The target is a DUF6259 domain-containing protein from Clostridium perfringens.

Target sequence: LNQCYNFKRSGAIENTFDKIPYLYEKGKELGVNHMFIASWNRTGFDSFYPEYYPDMELGSAMEFRRGLEYIRENGGMSTLYINARIFDVKSDYHKALGEKMAIKTYNGENIFETYGPEKFTVNCPSDKLWREFLLDTAEFTVKAYGSDGIYLDQLASAEPMPCYN

Starting nanobody, numbered sequentially along the chain: QVQLVESGGGLVQAGGSLRLSCAASGSFILEGNRGWYRQAPGKQREVVATSLLTGSAVYADSVKGRFTISRDNDKNTVDLQMNNLKPEDTADYYCRAPIFDPEEAAGFYWGQGTQVTVSS

In silico complex, binder last:
């Protein structure tokens, strides 16, 4: 079982990184020592994927790392959310990477999905460059911030789509 | 304080070449995906090239075949070789990279920029 926390959603700050130890201890009081952390990234939940670095309004990267370290030092584990499937068209990477990684229909068109105000292309799961990017992101995230795991959202739960890329 | 420092910009005639270099200050280590961006006057900043840990590189269509991103682990730099330069390549060029410092600076950083001007 996990204690699940969002930090920034729809532009609203729900939690800040300096609260991570407090949130962990409240969950631990209920017998849960694994903390699942979502919406820690640039601009929060369902926004600017795949730019997975801590949002500056939530605190510093050091505060984030110290929070995750606190969890480990106090008998817990942490898992950070990233999305394995969608790529925000506004992301700095979209023109150079997102267009190349996107699923194409038979007619060569992108497939778009909208979550809140944000528009995404859908990555081809067999695309080598996307797989490399995703692995690099996961490895860096664990090394830099010290999480014990990475949650890959939508990897197995989304409807299968033919990829003509 | 952690800084990325770009060098190698300048004025060059169309068809010429420049090599940009980006290094972290002090003994900090560049890690992860790293890249070069550019911003022309009045335009949004755009990704020019990205270097992945796996050794793969991805380029904007406008520079593919002319620009090469590389990293030099001995110098701890990420470099951008720009060949066959065109006036539309005129921009401020920015390095962006994750920097790993065990004491404070685990995050993604921007450099201060280096100006490239390509005259016709």
């Amino acid at each position: 079982l996990n204690q699940c926390y969002n930090f920034k959603r729809s532009g609203a700050i729900e939690n800040t990184f300096d609260k991570i130890p407090y949130l962990y201890e409240k969950g631990k009081e209920l017998g849960v020592n694994h903390m699942f952390i979502a919406s820690w990234n640039r601009t929060g939940f369902d926004s600017f994927y795949p730019e997975y670095y801590p949002d500056m309004e939530l605190g510093s990267a050091m505060e984030f790392r110290r929070g995750l370290e606190y969890i480990r030092e106090n008998g817990g584990m942490s898992t950070l959310y990233i999305n394995a499937r969608i790529f925000d068209v506004k992301s700095d990477y979209h023109k150079a990477l997102g267009e190349k990684m996107a699923i194409k229909t038979y007619n060569g068109e992108n497939i778009f999905e909208t979550y809140g105000p944000e528009k995404f292309t859908v990555n081809c799961p067999s695309d080598k460059l996307w797989r490399e990017f995703l692995l690099d992101t996961a490895e860096f995230t664990v090394k830099a911030y010290g999480s014990d795991g990475i949650y890959l959202d939508q990897l197995a739960s989304a409807e299968p789509m033919p990829c003509y890329n | 304080q952690v800084q990325l420092v770009e060098s190698g910009g300048g004025l060059v005639q169309a068809g010429g070449s420049l090599r940009l270099s980006c290094a972290a200050s002090g003994s900090f280590i560049l890690e992860g995906n790293r890249g070069w961006y550019r911003q022309a006057p009045g335009k949004q900043r755009e990704v020019v090239a990205t270097s992945l840990l796996t050794g793969s590189a991805v380029y904007a269509d406008s520079v593919k075949g002319r620009f090469t991103i590389s990293r030099d682990n001995d110098k701890n730099t990420v470099d951008l070789q720009m060949n066959n330069l065109k006036p539309e390549d005129t921009a401020d060029y920015y390095c962006r990279a994750p920097i790993f410092d065990p004491e404070e600076a685990a995050g993604f950083y921007w450099g201060q920029g280096t100006q490239v001007t390509v005259s016709s």

All structures and binding effects here are model predictions, and experiments might show something different.

## Trial 1: D101→A

Problem: What does D101→A do in the binder's CDR3?

Solution: Predicted affinity is about unchanged, so the starting design remains the parent. D101 hydrogen-bonds through its backbone to target R65, while alanine makes no lasting contact, and binder V47 also loses touch with target Y93. Neither contact seems essential.

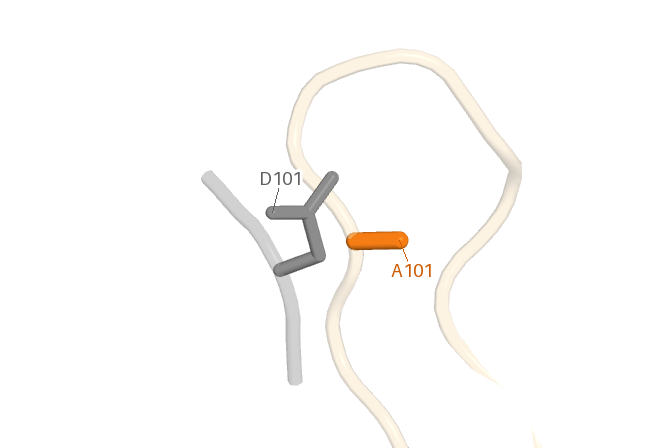
D101→A with the old binder overlaid on the new pose, old side chain gray and new orange; target residues, blue in these close-ups, are too distant to appear. The close-ups each come from a single predicted structure, whose polar contacts are dashed; the text goes by what most predictions agree on, which may be fewer bonds.

## Trial 2: N33→S, S56→G, R96→L

Problem: What follows from combining N33→S in CDR1, S56→G in CDR2 and R96→L in CDR3?

Solution: The combination is predicted to diminish binding and is dropped. In the parent, N33 rests against target D136, S56 hydrogen-bonds to target E132, and R96 to target Y53. Losing polar groups may matter, but the variant's pose is uncertain and no single mutation can be blamed.

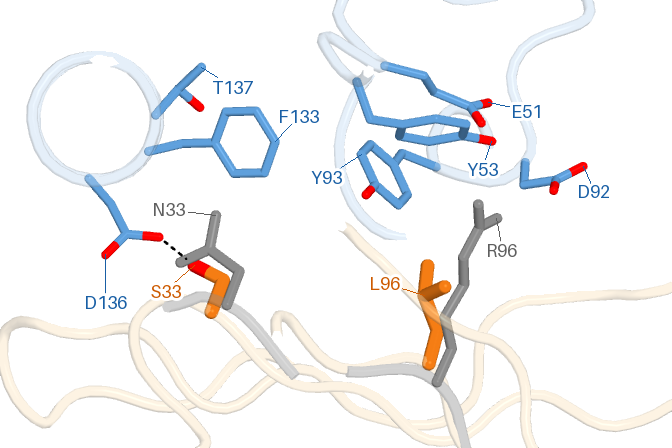
N33→S and R96→L, with target Y53, D92, Y93 and D136.

## Trial 3: F100→I

Problem: Does F100→I in CDR3 make a difference?

Solution: Predicted affinity holds roughly steady, and the parent stays. Like phenylalanine, isoleucine lies against target K143 and A144, and it also reaches F140. An aromatic ring appears unnecessary here.

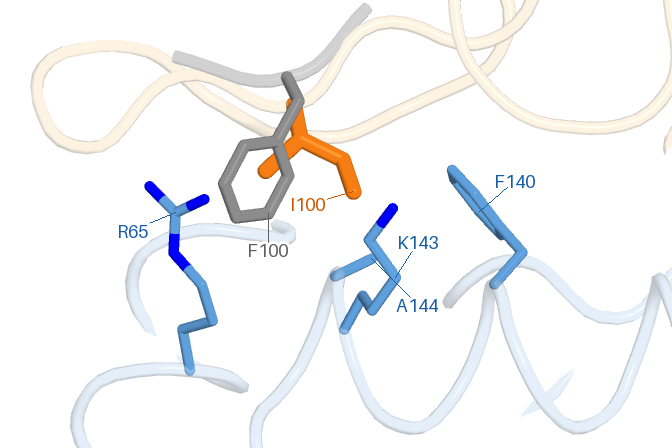
F100→I, with target R65, F140, K143 and A144.

## Trial 4: A106→V

Problem: How does the binder respond to A106→V in CDR3?

Solution: Predicted affinity rises, and this variant becomes the parent. Alanine touches only target A144, whereas valine also meets A61, M62 and Y145. Its branched, nonpolar side chain probably fills the space between these helical residues better.

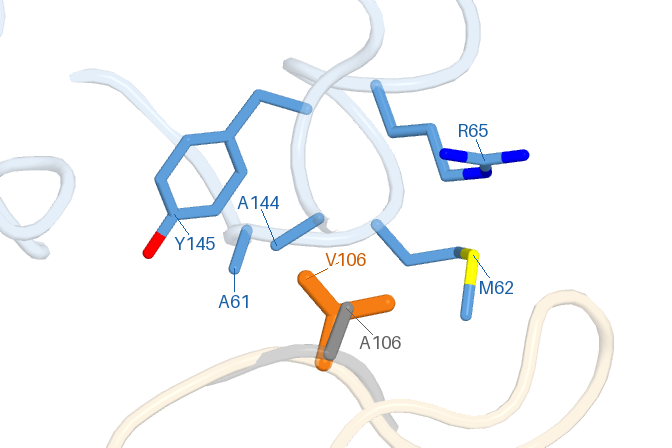
A106→V, with target A61, M62, A144 and Y145.

## Trial 5: E31→G, S56→N, F100→Y

Problem: What happens with E31→G in CDR1, S56→N in CDR2 and F100→Y in CDR3?

Solution: Predicted affinity falls sharply, so none is kept. Glycine cannot make E31's salt bridge to target K143, asparagine alters the group bonding to target E132, and tyrosine adds a hydroxyl to a ring lying against target R65, K143 and A144. With no reliable pose, their effects cannot be separated.

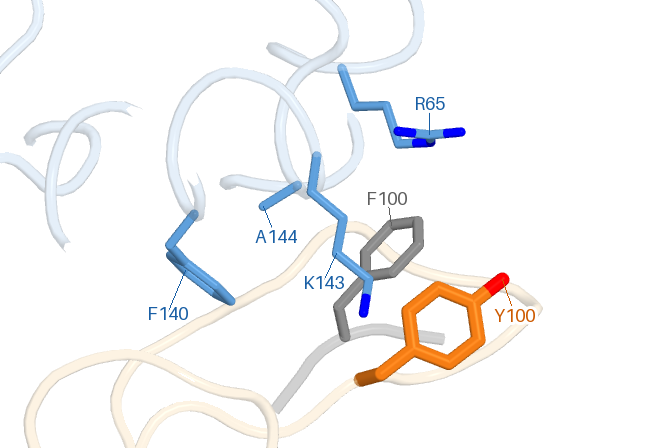
F100→Y overlaid on the parent's pose, with target R65, F140, K143 and A144.

## Trial 6: E31→R

Problem: What does reversing a CDR1 charge with E31→R do?

Solution: The variant is expected to be a much weaker binder and is set aside. E31 touches target F140 and pairs with K143. Arginine would replace that attraction with like charges, a plausible cost in this parent, though the new pose is uncertain.

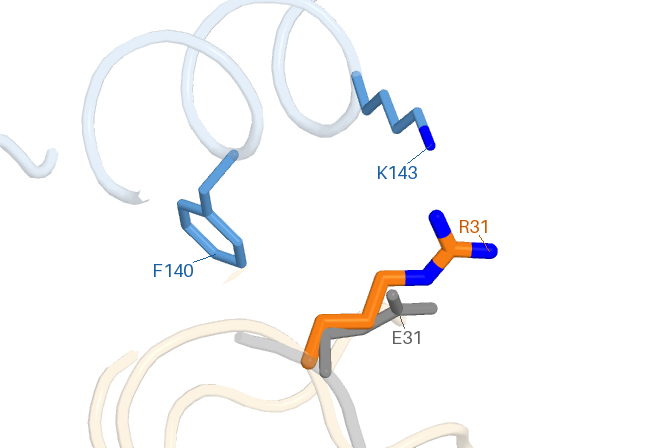
E31→R, with target F140 and K143.

## Trial 7: G32→F

Problem: What comes of placing a ring in CDR1 with G32→F?

Solution: Predicted affinity decreases steeply, and the parent is retained. Glycine only grazes target D136, while phenylalanine lies against D136, E139, F140 and K143, and binder V106 gains target R65. However, binder E31 loses both its contact with F140 and its salt bridge to K143. The ring seems to displace its neighbor at a cost exceeding the gain.

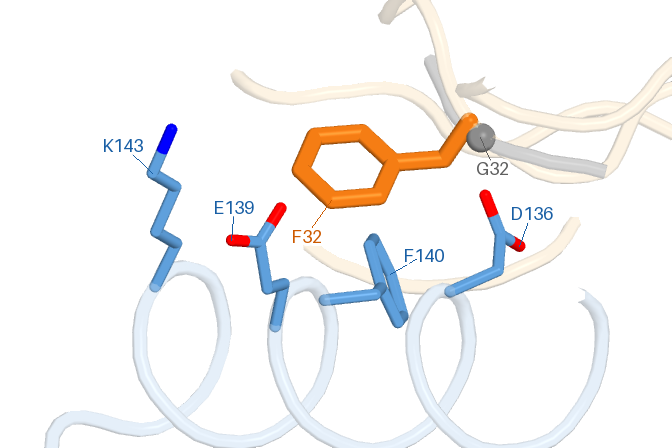
G32→F, with target D136, E139, F140 and K143.

## Trial 8: E31→R, N33→R, F100→L

Problem: How do E31→R and N33→R in CDR1 fare alongside F100→L in CDR3?

Solution: Together they are predicted to boost binding, and all three enter the parent. R33 keeps asparagine's contacts with target F133 and D136, adds a salt bridge to D136, and hydrogen-bonds to target Y93 and T137. R31 gives up the K143 bridge and only brushes F140. L100 holds target K143 and A144 but not R65, while binder L53 gains a backbone hydrogen bond to D136 and contact with E139.

Since E31→R alone lowers predicted affinity, its companions evidently change the balance. R33 is a plausible reason, but no trial isolates it.

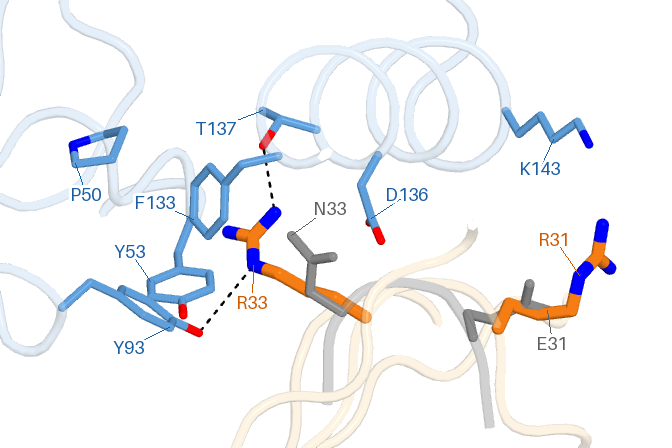
N33→R and E31→R, with target Y93, F133, D136, T137 and K143.

## Trial 9: L52→T

Problem: What is the effect of L52→T in CDR2?

Solution: Predicted affinity drops greatly, so leucine stays. L52 sits against target E132 and F133. Shorter, more polar threonine probably covers the F133 ring less well, although no dependable pose confirms this.

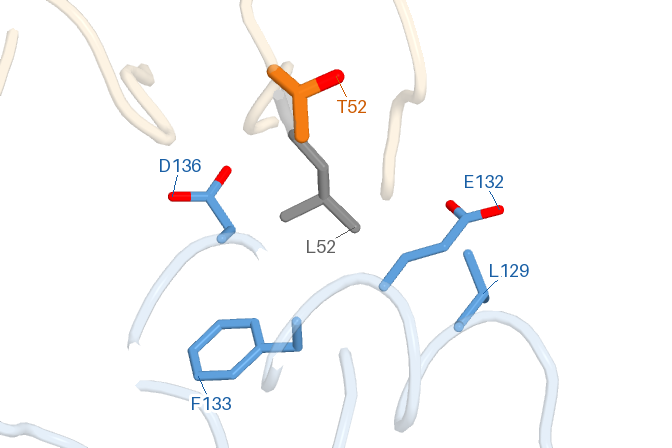
L52→T overlaid on the parent's pose, with target L129, E132, F133 and D136.

## Trial 10: T50→P, R96→T, V106→P

Problem: What results from T50→P in CDR2 with R96→T and V106→P in CDR3?

Solution: This set is predicted to diminish binding severely and is discarded. In the parent, T50 skims target Y93, R96 leans on target Y53, and V106 occupies the patch around target M62 and Y145. Prolines might distort the backbone and threonine might fall short of Y53, but the pose is unresolved and the cause unclear.

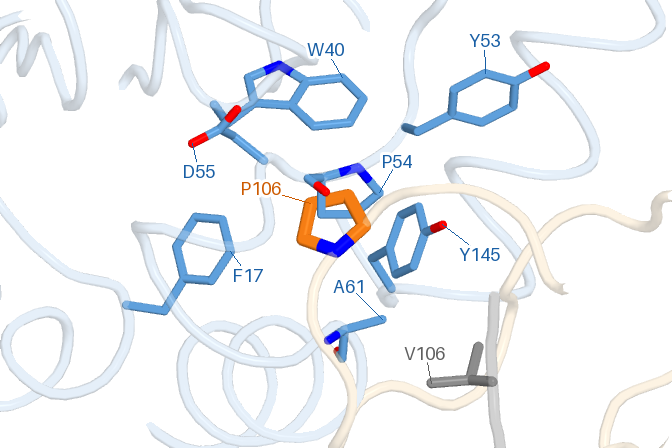
V106→P overlaid on the parent's pose, with target Y53, A61 and Y145.

## Trial 11: T50→F, S56→D, V106→R

Problem: And what of T50→F and S56→D in CDR2 with V106→R in CDR3?

Solution: A far weaker binder is expected, leaving the parent in place. Phenylalanine adds bulk near target Y93, aspartate puts a negative charge beside target E132, and arginine brings charge to valine's largely nonpolar patch. Any could contribute, and the variant has no trustworthy pose to decide among them.

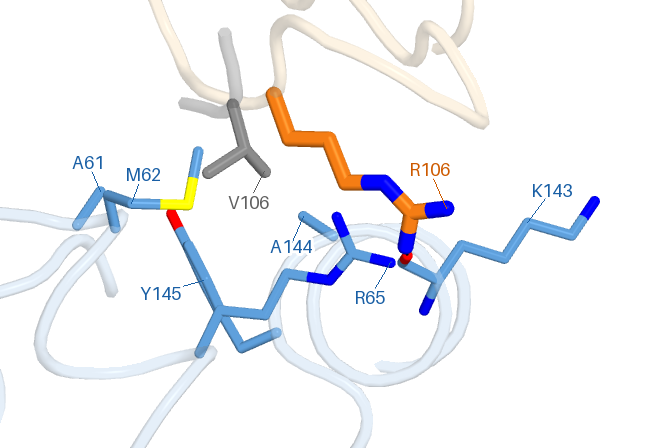
V106→R, with target A61, M62, R65, A144 and Y145.

## Trial 12: S56→H

Problem: How does S56→H in CDR2 compare with the parent?

Solution: Predicted affinity decreases, and serine is kept. Histidine preserves the hydrogen bond to target E132 and adds packing against L129 and E132, while binder V58 gains target K100. These contacts do not explain the decline.

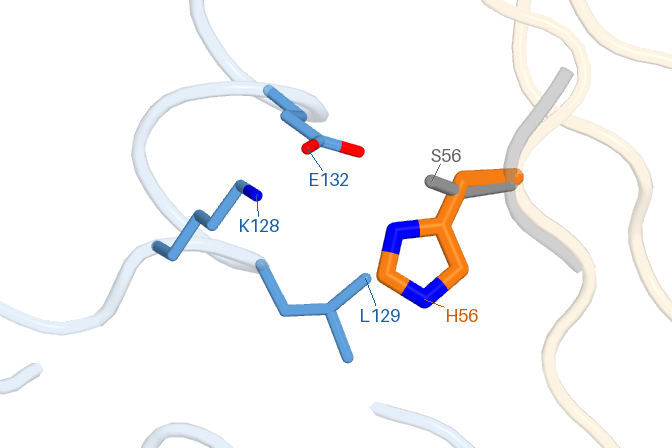
S56→H, with target K128, L129 and E132.

## Trial 13: L52→F, L53→F, F108→Y

Problem: What do L52→F and L53→F in CDR2 do together with F108→Y in CDR3?

Solution: Predicted affinity barely moves, and the parent stands. F52 retains target F133 but loses E132, as does the packing of binder T54. Binder F53 keeps its backbone bond to target D136 and trades E139 for L135. Y108 contacts target Y53 and F140 as before. The rings seem tolerated as a group, though opposing effects could cancel.

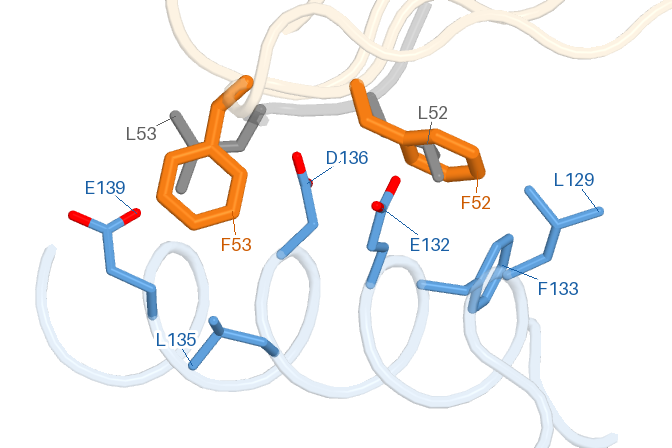
L52→F and L53→F, with target E132, F133, L135, D136 and E139.

## Trial 14: S56→Q

Problem: What happens when CDR2 receives S56→Q?

Solution: Predicted affinity falls a long way, so the mutation is rejected. Serine's hydrogen bond to target E132 disappears, and glutamine makes only glancing contact with L129 and E132. Taken with histidine, this suggests that a small polar side chain fits best.

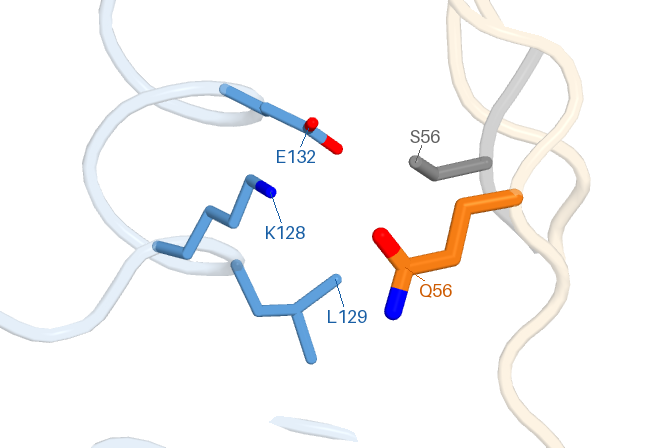
S56→Q, with target K128, L129 and E132.

## Trial 15: G32→P, L53→T, S56→Y

Problem: How does G32→P in CDR1 combine with L53→T and S56→Y in CDR2?

Solution: The trio is predicted to diminish binding greatly and is not carried forward. Proline restricts the backbone near target D136, threonine shortens a side chain covering D136 and E139, and tyrosine is much bulkier than the serine bonding to E132. The pose is uncertain, so these remain possible causes only.

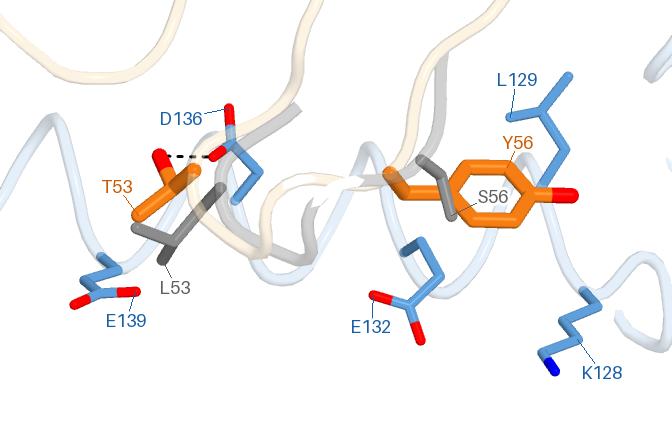
L53→T and S56→Y, with target L129, E132, D136 and E139.

## Trial 16: P102→M

Problem: What does P102→M do to CDR3?

Solution: The variant is expected to be a much weaker binder, and proline stays. P102 hardly meets target M62 and R65, whereas methionine rests against R65. That does not account for the loss; perhaps proline's rigidity shapes the loop.

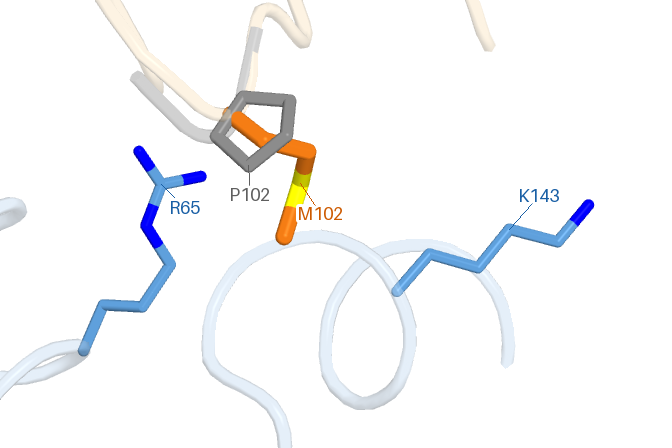
P102→M, with target R65 and K143.

## Trial 17: G32→F

Problem: What does G32→F in CDR1 do in the present parent?

Solution: Predicted affinity increases, and the mutation is kept. Where glycine only grazes target D136, phenylalanine lies against E139, F140 and K143. Binder T50 gains a hydrogen bond to target Y93, and binder L53 reaches target L135. Unlike in trial 7, there is no E31 salt bridge to lose, which may explain the reversal, although the parents also differ at positions 33 and 100.

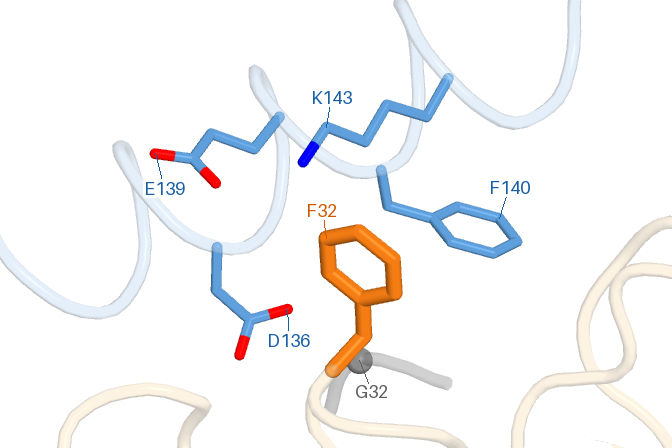
G32→F, with target D136, E139, F140 and K143.

## What the target wants

The best design carries E31→R, G32→F, N33→R, F100→L and A106→V. It has a confidently modelled interface and is expected to be a much stronger binder than the start.

Final sequence: QVQLVESGGGLVQAGGSLRLSCAASGSFILRFRRGWYRQAPGKQREVVATSLLTGSAVYADSVKGRFTISRDNDKNTVDLQMNNLKPEDTADYYCRAPILDPEEAVGFYWGQGTQVTVSS

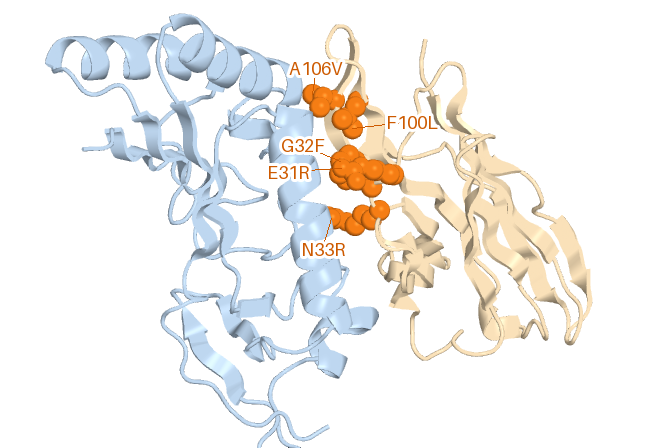
The final complex, target pale blue and binder pale orange, with side chains that differ from the start as orange spheres.

The predictions favor polar partners for the acidic residues along the target's E132–E139 helical stretch. Binder S56 and T54 hydrogen-bond to E132, R33 and the L53 backbone hold D136, and R31 pairs with E139 in the final pose, despite lying near K143.

They also favor nonpolar side chains around these bonds: binder L52 against target F133, F32 and L100 against F140 and K143, and V106 against A61, M62 and Y145. Binder R96 and F108 rest on target Y53, though neither is tested alone. Position 100 accepts aliphatic or aromatic residues, and D101 appears dispensable.

The predictions argue against larger side chains at binder position 56, threonine at 52, and replacing P102 with methionine. CDR1 is best treated as a unit: R31 and F32 each lower predicted affinity when introduced alone beside N33 and F100, yet both belong to the best design, alongside R33 and L100.